# Tuning a nanobody against a DUF3237 protein

The target is a DUF3237 domain-containing protein from the Terrabacteria group.

Target sequence: MGLPDGTTLGDIRYTLQTDAGDLLYAQSRGVRHGSAEVLARLGRGEDVDASEYTFRTSTQIETDAADLAWLNKGVFVSVGGRQAGTVIYETYLVG

Starting nanobody, numbered sequentially along the chain: QVQLQESGGGLVQAGGSLRLSCAASGTLSNVIFMGWYRQAPGKEREFVAAISRGGGAIYADSVKGRFTISRDNAKNTVYLQMNSLKPEDTAVYYCAVIRLFLEQPSLYIYWGQGTQVTVSS

Backbone model:
Amino acid sequence: MGLPDGTTLGDIRYTLQTDAGDLLYAQSRGVRHGSAEVLARLGRGEDVDASEYTFRTSTQIETDAADLAWLNKGVFVSVGGRQAGTVIYETYLVG
Amino acid sequence: QVQLQESGGGLVQAGGSLRLSCAASGTLSNVIFMGWYRQAPGKEREFVAAISRGGGAIYADSVKGRFTISRDNAKNTVYLQMNSLKPEDTAVYYCAVIRLFLEQPSLYIYWGQGTQVTVSS
């Protein structure tokens, strides 16, 4: 969802799978914003370095996998960041 | 490839304390959680505690107030301080590391070999 100043609000649902085949259902809400020039480049489908804009998410997880059921009890926030030429999401458990 | 080395297990009297350590090495990109599980003989492995990179922690209800998880991000090491130990805390304690890859998306759990904790009455 795009706002008048180009800020994008996201609400996505997706499935994660472990290497053991366990399934997790995730729902993430996020915000992405940046300068008009950066947002124009993103809008054209250009590759833009994550350090040039702001991306923040909150995530809730649902799973019945026994080893991961503790994830049901948390809210996780992530801060987009740059590290060594790649994008690393710093994830934090609210607690 | 993630390698986990636990230490600090042993025999302790009820009411005593132990501190477990787990050093992680290898490819540690995308690690989002480090934590501890335990498995008593004849029982399923159960969650004990986990900590995020930023230090937020969650605990199993059975250990809240007695156990404290902490981490040293520079050393990629997680600690479990176990106080007021009870015989029911007797188990093999396993370090775990969780990596998340949003591009796939997928989640990987890596396990240590375990360290025995025995609490005698």

Every structure here is modelled, and every effect on binding comes from a computed interface score rather than an experiment.

## Phenylalanine 33 to leucine, serine 52 to tryptophan

Changing phenylalanine 33 to leucine in CDR1 and serine 52 to tryptophan in CDR2 gives a far poorer predicted binder. Originally, Phe33 rests against target Trp70, Leu71 and Phe76, while Ser52 hydrogen bonds to the target's Leu93 backbone. The variant cannot be placed reliably, so lost aromatic packing and crowding are only possible causes. The starting design remains the current lead.

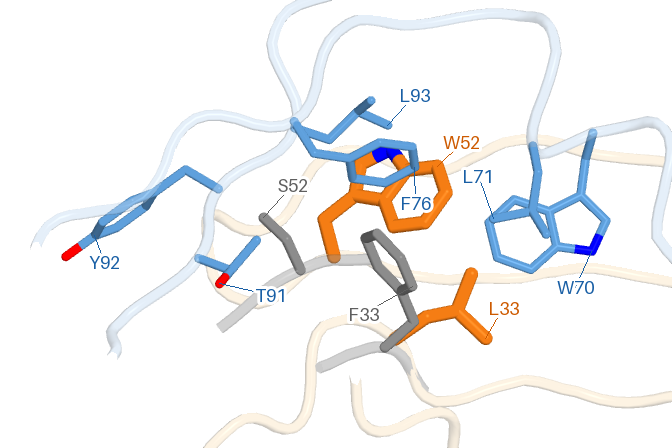
Phenylalanine 33 to leucine and serine 52 to tryptophan, with old side chains gray, new ones orange, and target residues including Trp70, Phe76 and Leu93 blue. Throughout, dashed lines are the polar contacts of just the one model drawn; the discussion ignores those that don't recur across predictions.

## Glycine 54 to methionine

In CDR2, glycine 54 to methionine is predicted to be neutral. The glycine only grazes target Thr91 and Tyr92, whereas methionine lays its side chain against Tyr92. The added contact brings no clear benefit, and glycine stays.

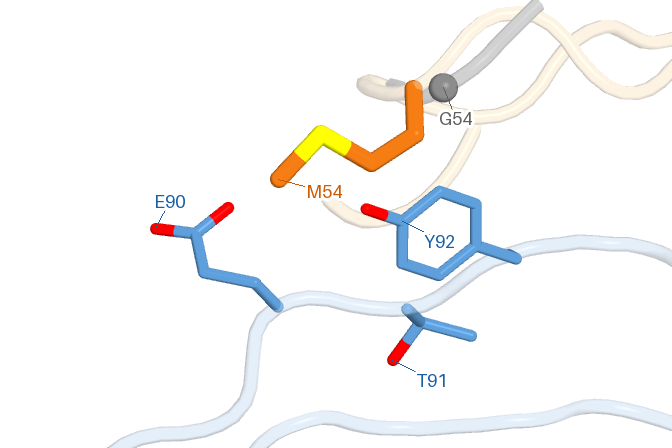
Glycine 54 to methionine beside target Glu90, Thr91 and Tyr92.

## Phenylalanine 33 to arginine, leucine 107 to alanine

With phenylalanine 33 to arginine and, in CDR3, leucine 107 to alanine, predicted affinity falls sharply. No trustworthy binding geometry emerges. Arginine would bring charge to a hydrophobic patch, and alanine would trim a side chain that meets target Thr18 and Leu68. Either could be responsible, and both are dropped.

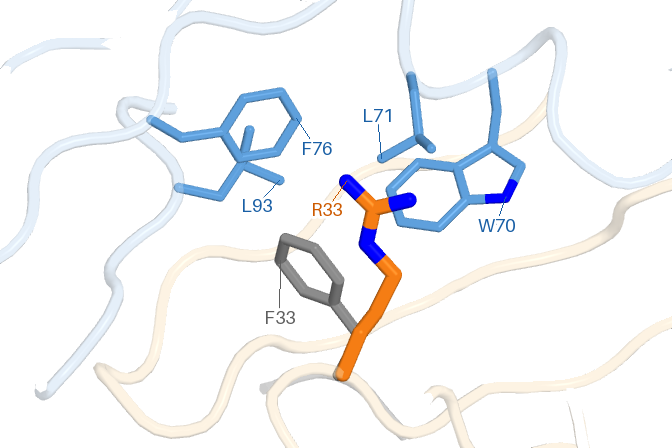
Phenylalanine 33 to arginine, overlaid on the earlier design's pose, with target Trp70, Leu71 and Phe76.

## Glycine 54 to lysine, glycine 56 to glutamate

The CDR2 variant combining glycine 54 to lysine with glycine 56 to glutamate is predicted to bind worse. Both glycines skim the target strand running from Thr91 to Leu93. Long, charged side chains may disturb this loop, but the modelled complex is too uncertain to show how. Neither is kept.

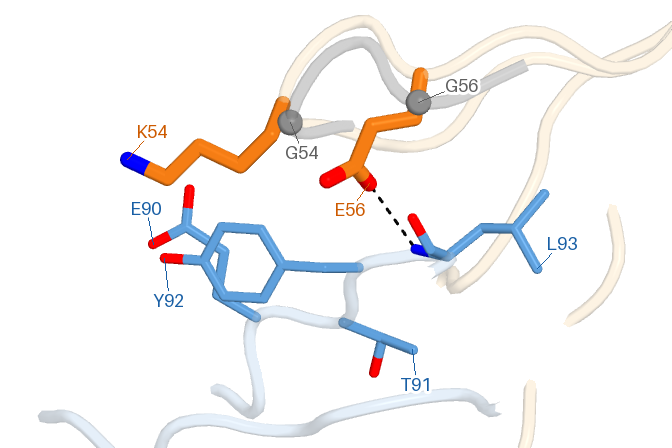
Glycine 54 to lysine and glycine 56 to glutamate along target Glu90 through Leu93.

## Isoleucine 32 to histidine

Changing isoleucine 32 to histidine in CDR1 leaves predicted affinity about the same. Histidine preserves the contact with target Thr91 and adds a hydrogen bond to the target's Tyr89 backbone. That bond may merely repay the cost of taking a polar group out of water. Isoleucine is retained.

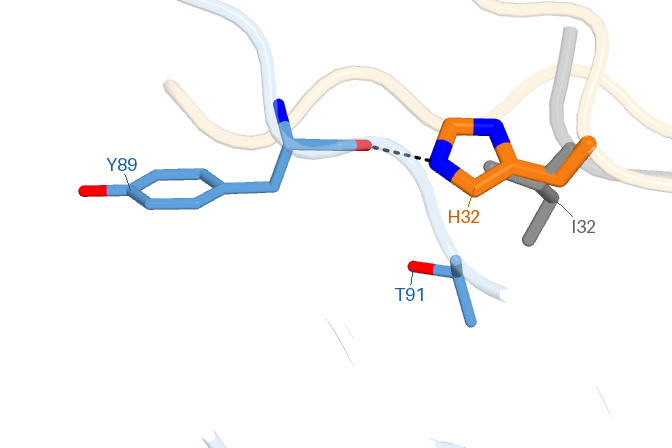
Isoleucine 32 to histidine with target Tyr89 and Thr91.

## Leucine 107 to isoleucine

Leucine 107 to isoleucine ties with the current lead by the score. Leucine touches target Thr18 and Leu68 and forms a backbone hydrogen bond with Gln17. Isoleucine keeps Thr18 but trades the others for target Leu16 and Leu24. The exchange appears even and is not adopted.

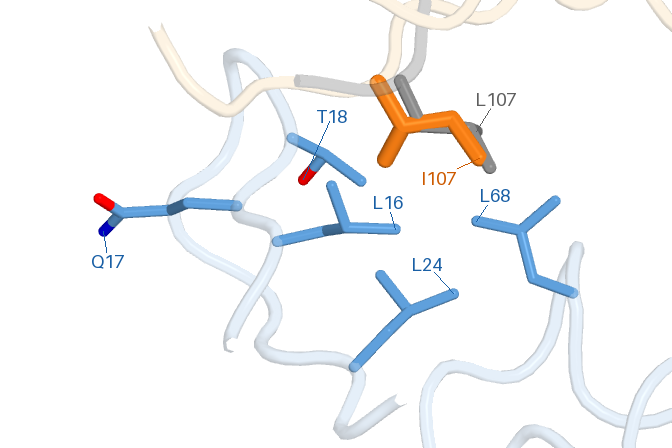
Leucine 107 to isoleucine among target Leu16, Gln17, Thr18, Leu24 and Leu68.

## Alanine 50 to valine, arginine 53 to asparagine

Together, alanine 50 to valine and arginine 53 to asparagine in CDR2 are predicted to be neutral. Valine meets target Trp70 as alanine does. Asparagine gives up the salt bridge to target Glu90 but hydrogen bonds to the target backbone at Tyr89 and Thr91, perhaps in compensation. Binder Ser52 also loses touch with target Tyr92. The pair is set aside.

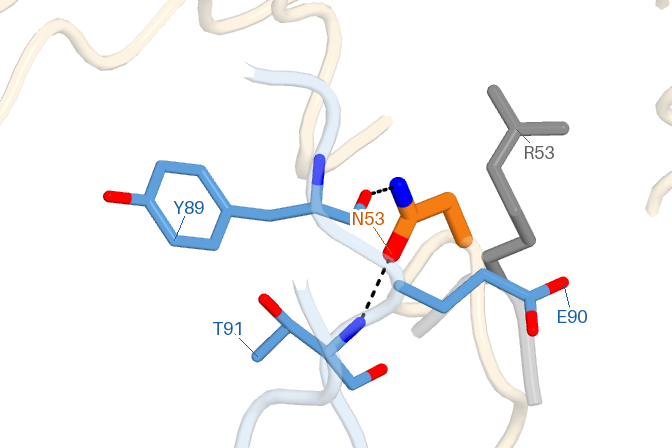
Arginine 53 to asparagine facing target Tyr89, Glu90 and Thr91.

## Isoleucine 58 to tyrosine

Isoleucine 58 to tyrosine, in CDR2, yields a comparable predicted binder. Tyrosine keeps the contacts with target Trp70, Lys73 and Leu93 and adds a hydrogen bond to the Gly74 backbone. Elsewhere, gains and losses may cancel: for example, binder Asn30 gains a bond to target Tyr89, while binder Leu107 loses its bond to target Gln17. The current lead is unchanged.

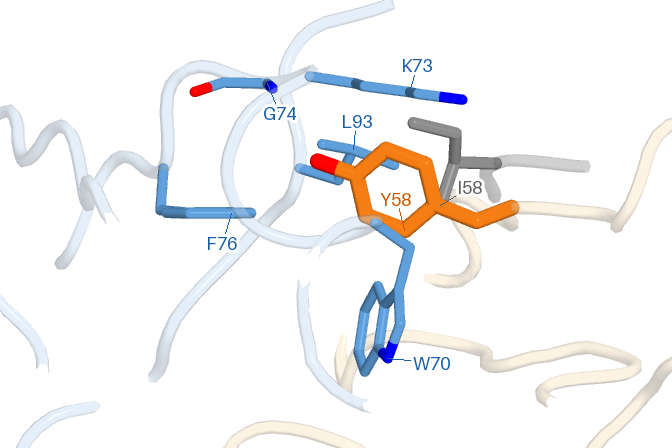
Isoleucine 58 to tyrosine near target Trp70, Lys73, Gly74 and Leu93.

## Glycine 54 to serine

Glycine 54 to serine is predicted to be deleterious, and it is discarded. The variant has no dependable placement on the target, so contacts cannot explain the loss. A strict need for glycine is unlikely, since the larger methionine is tolerated here.

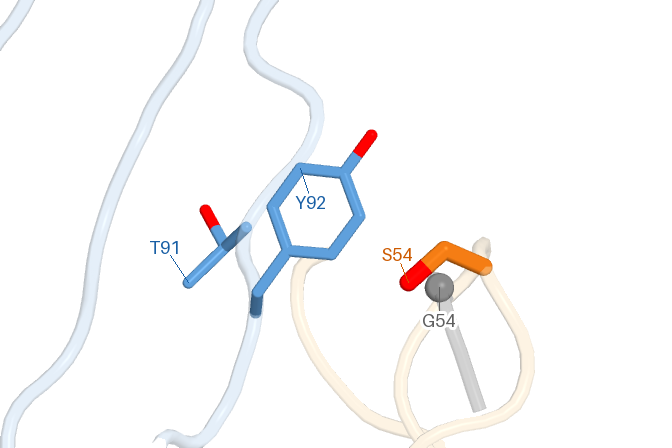
Glycine 54 to serine next to target Thr91 and Tyr92.

## Serine 106 to valine, leucine 107 to isoleucine

When serine 106 to valine accompanies leucine 107 to isoleucine in CDR3, predicted affinity holds steady. Position 106 stays at the fringe of the interface with either side chain. This time Ile107 retains the backbone bond to target Gln17, while contacting target Leu24 in place of Leu68. Neither substitution goes forward.

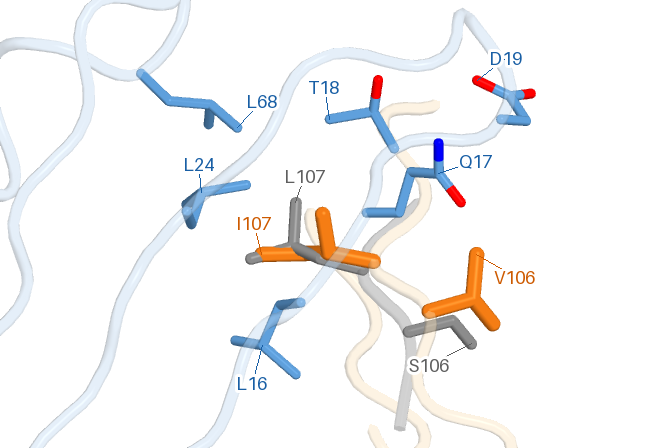
Serine 106 to valine and leucine 107 to isoleucine with target Gln17, Thr18, Leu24 and Leu68.

## Glycine 56 to asparagine

The glycine 56 to asparagine variant is predicted to bind about as well as the current lead. Where glycine hardly reaches target Leu93, asparagine bonds to its backbone and also touches Gly95. Other contacts rearrange, and losing the salt bridge to target Glu90 and the backbone bond to target Gln17 may offset the gains. Glycine stays.

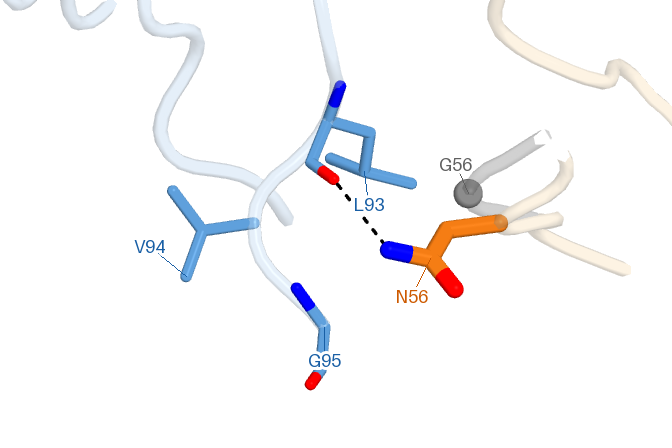
Glycine 56 to asparagine beside target Leu93, Val94 and Gly95.

## Glycine 56 to phenylalanine, isoleucine 58 to aspartate

Pairing glycine 56 to phenylalanine with isoleucine 58 to aspartate is inferior by the score. The model cannot settle on a convincing complex. Aspartate seems poorly suited to the hydrophobic surface of target Trp70 and Leu93, but the new ring at 56 could also be at fault. Both are rejected.

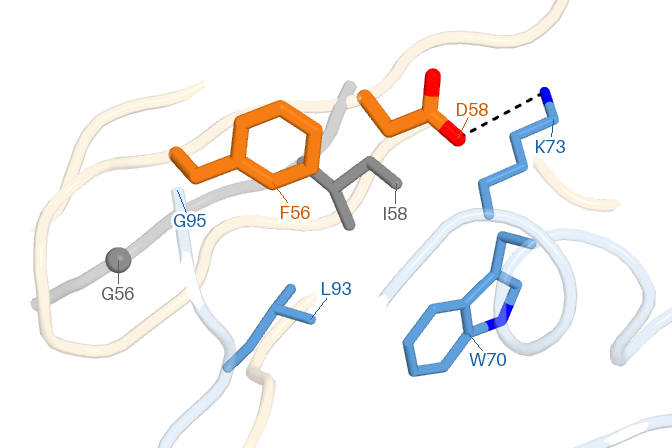
Glycine 56 to phenylalanine and isoleucine 58 to aspartate with target Trp70, Lys73, Leu93 and Gly95.

## Serine 52 to threonine, tyrosine 108 to glutamine

Serine 52 to threonine, made alongside tyrosine 108 to glutamine in CDR3, is predicted to be neutral. Threonine also carries a hydroxyl, and the hydrogen bond to the target backbone moves from Leu93 to Thr91. Glutamine lies against target Asp19 much as tyrosine does. The starting design is still the current lead.

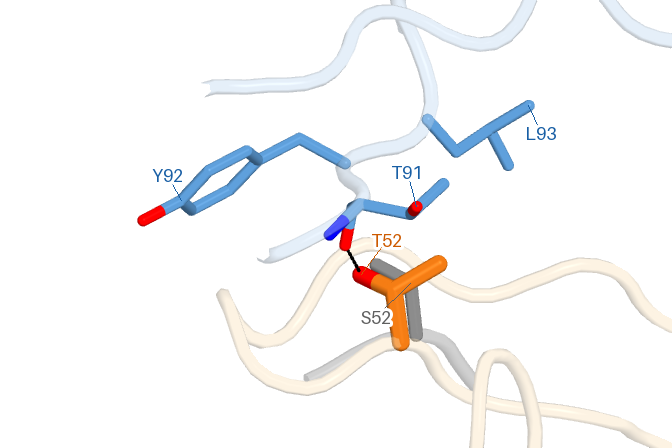
Serine 52 to threonine against target Thr91, Tyr92 and Leu93.

## Isoleucine 58 to leucine, tyrosine 108 to histidine

With isoleucine 58 to leucine and tyrosine 108 to histidine, predicted affinity rises. Leucine keeps target Lys73 and Leu93 but lets go of Trp70, and binder Leu107 loses contact with target Thr18. Histidine forms a hydrogen bond to target Asp19, which tyrosine only leans on.

A well-placed donor suits that acidic residue and is a plausible source of the gain, although neither substitution is tested alone. Both enter the current lead.

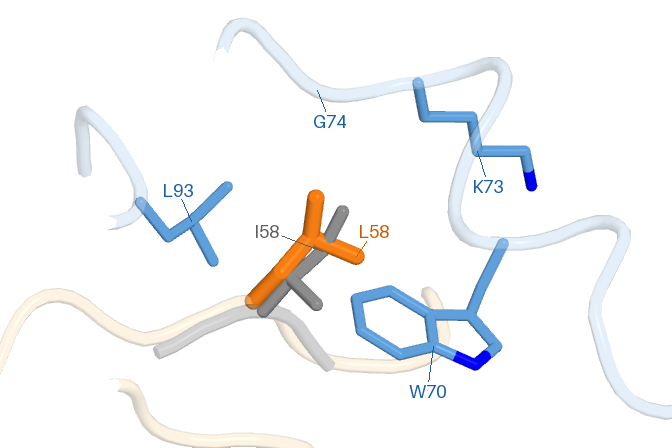
Isoleucine 58 to leucine near target Trp70, Lys73 and Leu93.

## Phenylalanine 33 to arginine

On its own, phenylalanine 33 to arginine makes a poorer predicted binder. Arginine still touches target Trp70 but loses Phe76, and the nanobody shifts. Despite new contacts with target Tyr89 and Tyr92, binder framework residues Tyr37 and Phe47 both disengage from target Trp70. This suggests that the phenyl ring helps seat the surrounding interface, and Phe33 is kept.

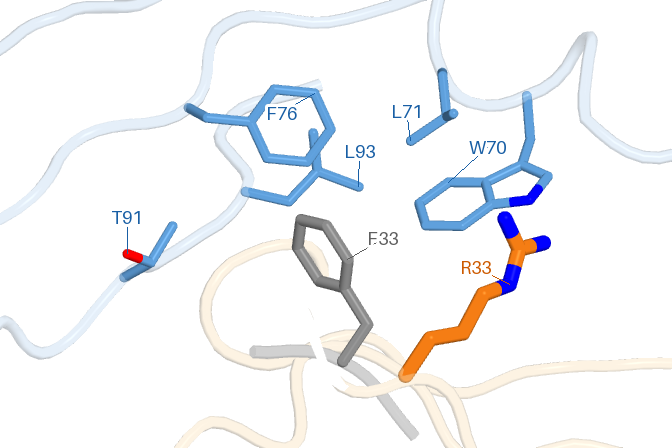
Phenylalanine 33 to arginine among target Trp70, Leu71, Phe76 and Leu93.

## Proline 105 to arginine

Proline 105 to arginine, in CDR3, is predicted to be beneficial. Proline contacts only target Leu16. Arginine keeps that contact, reaches target Tyr14 and makes a backbone-to-backbone hydrogen bond with target Gln17.

Replacing proline frees a backbone amide and loosens the loop, which may help it pair with the target strand. No salt bridge appears, so reach and backbone chemistry may matter more than charge. Arg105 joins the current lead.

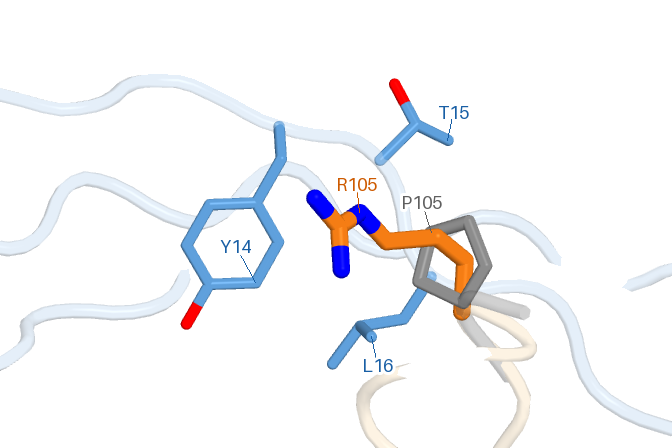
Proline 105 to arginine alongside target Tyr14, Thr15 and Leu16.

## Leucine 102 to isoleucine

The CDR3 substitution leucine 102 to isoleucine is superior by the score. In the current lead, leucine touches target Tyr14 and Tyr89, whereas isoleucine touches only Tyr89. The contacts do not explain the improvement, though branching closer to the backbone might steady the loop. Ile102 is carried forward.

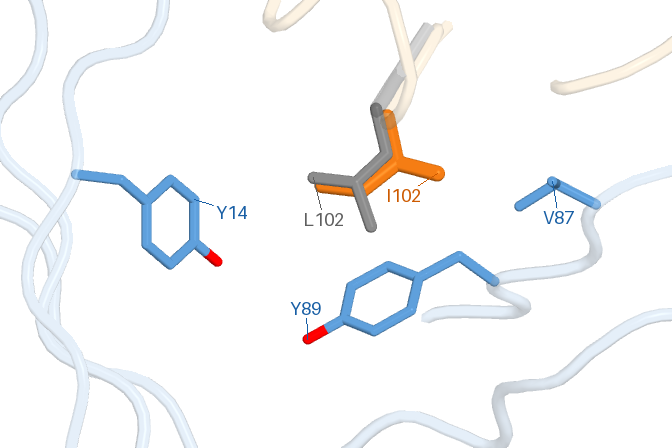
Leucine 102 to isoleucine with target Tyr14, Val87 and Tyr89.

## Leucine 58 to phenylalanine

The leucine 58 to phenylalanine variant is predicted to bind far worse. The ring adds target Trp70 to the existing Lys73 and Leu93 contacts, but binder Ser52 no longer nestles against target Leu93, and binder Leu100 leaves target Tyr89. Those losses may contribute. Bulk alone is an incomplete explanation, because tyrosine here is neutral in the starting design. Leucine stays.

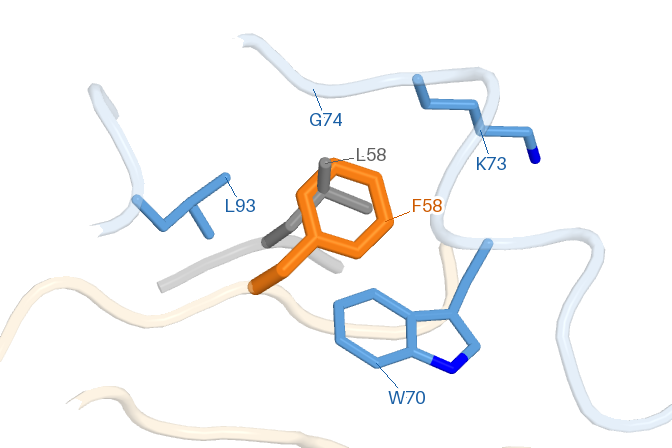
Leucine 58 to phenylalanine beside target Trp70, Lys73 and Leu93.

## Glutamate 103 to serine

Changing glutamate 103 to serine in CDR3 has little effect on predicted affinity. Glutamate lies against target Val87, which the shorter serine scarcely reaches. Neither that contact nor the charge seems to contribute much, and the current lead keeps Glu103.

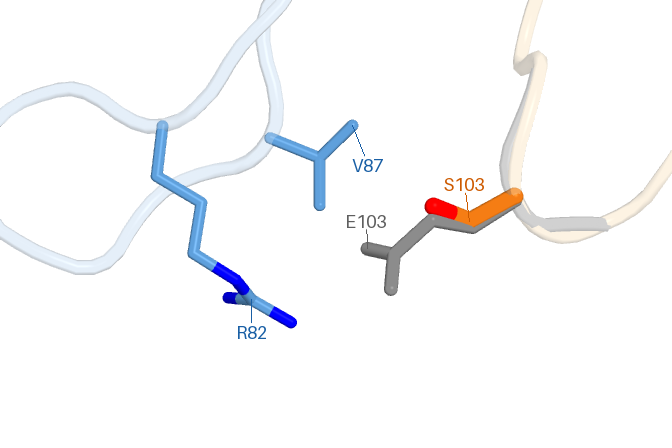
Glutamate 103 to serine near target Arg82 and Val87.

## The resulting design

The best design carries isoleucine 58 to leucine, leucine 102 to isoleucine, proline 105 to arginine and tyrosine 108 to histidine. It is predicted to bind far better than the starting nanobody, and its interface is modelled with confidence.

Final sequence: QVQLQESGGGLVQAGGSLRLSCAASGTLSNVIFMGWYRQAPGKEREFVAAISRGGGALYADSVKGRFTISRDNAKNTVYLQMNSLKPEDTAVYYCAVIRLFIEQRSLHIYWGQGTQVTVSS

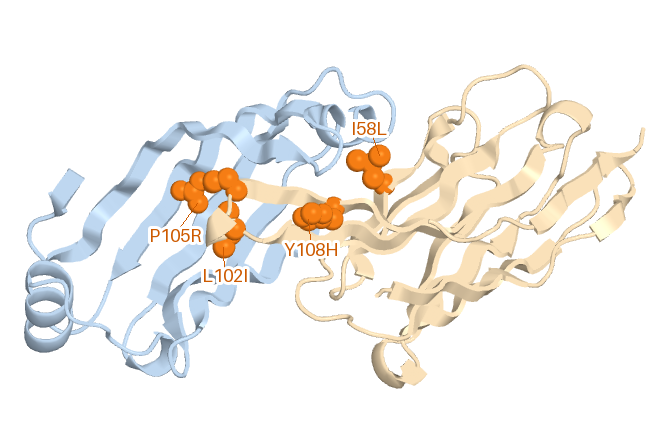
The whole final complex, with the target pale blue, the binder pale orange, and side chains that differ from the start as orange spheres.

## What this target wants from a binder

The predictions favor a hydrophobic seat for target Trp70, built from binder Phe33, Phe47 and Ala50, with a hydrogen bond from Tyr37. The evidence is strongest for the aromatic ring at 33, since every variant replacing it is a poorer predicted binder. Nearby, binder Arg45 forms a salt bridge with target Asp67, although the framework residues are untested.

Along the target strand from Glu90 to Leu93, the predictions accept a small hydroxyl side chain at binder position 52 and either arginine or asparagine at 53. At 58, they favor an aliphatic residue such as leucine against target Lys73 and Leu93.

Every predicted gain involves CDR3. The favored loop has isoleucine at 102 against target Tyr89, and arginine at 105 lying along target Tyr14 and Leu16 while its backbone pairs with Gln17. It also has histidine at 108 bonding to target Asp19, though that gain cannot be separated from Leu58. Position 107 accepts leucine or isoleucine.

The predictions argue against arginine at 33, serine at 54 and phenylalanine at 58. Leucine at 33, tryptophan at 52, phenylalanine at 56, alanine at 107 and charges at 54, 56 or 58 are suspect, but appear only in paired substitutions. Extra contacts are not enough by themselves: several variants add a hydrogen bond with no predicted gain, so each substitution is best judged by what happens across the whole interface.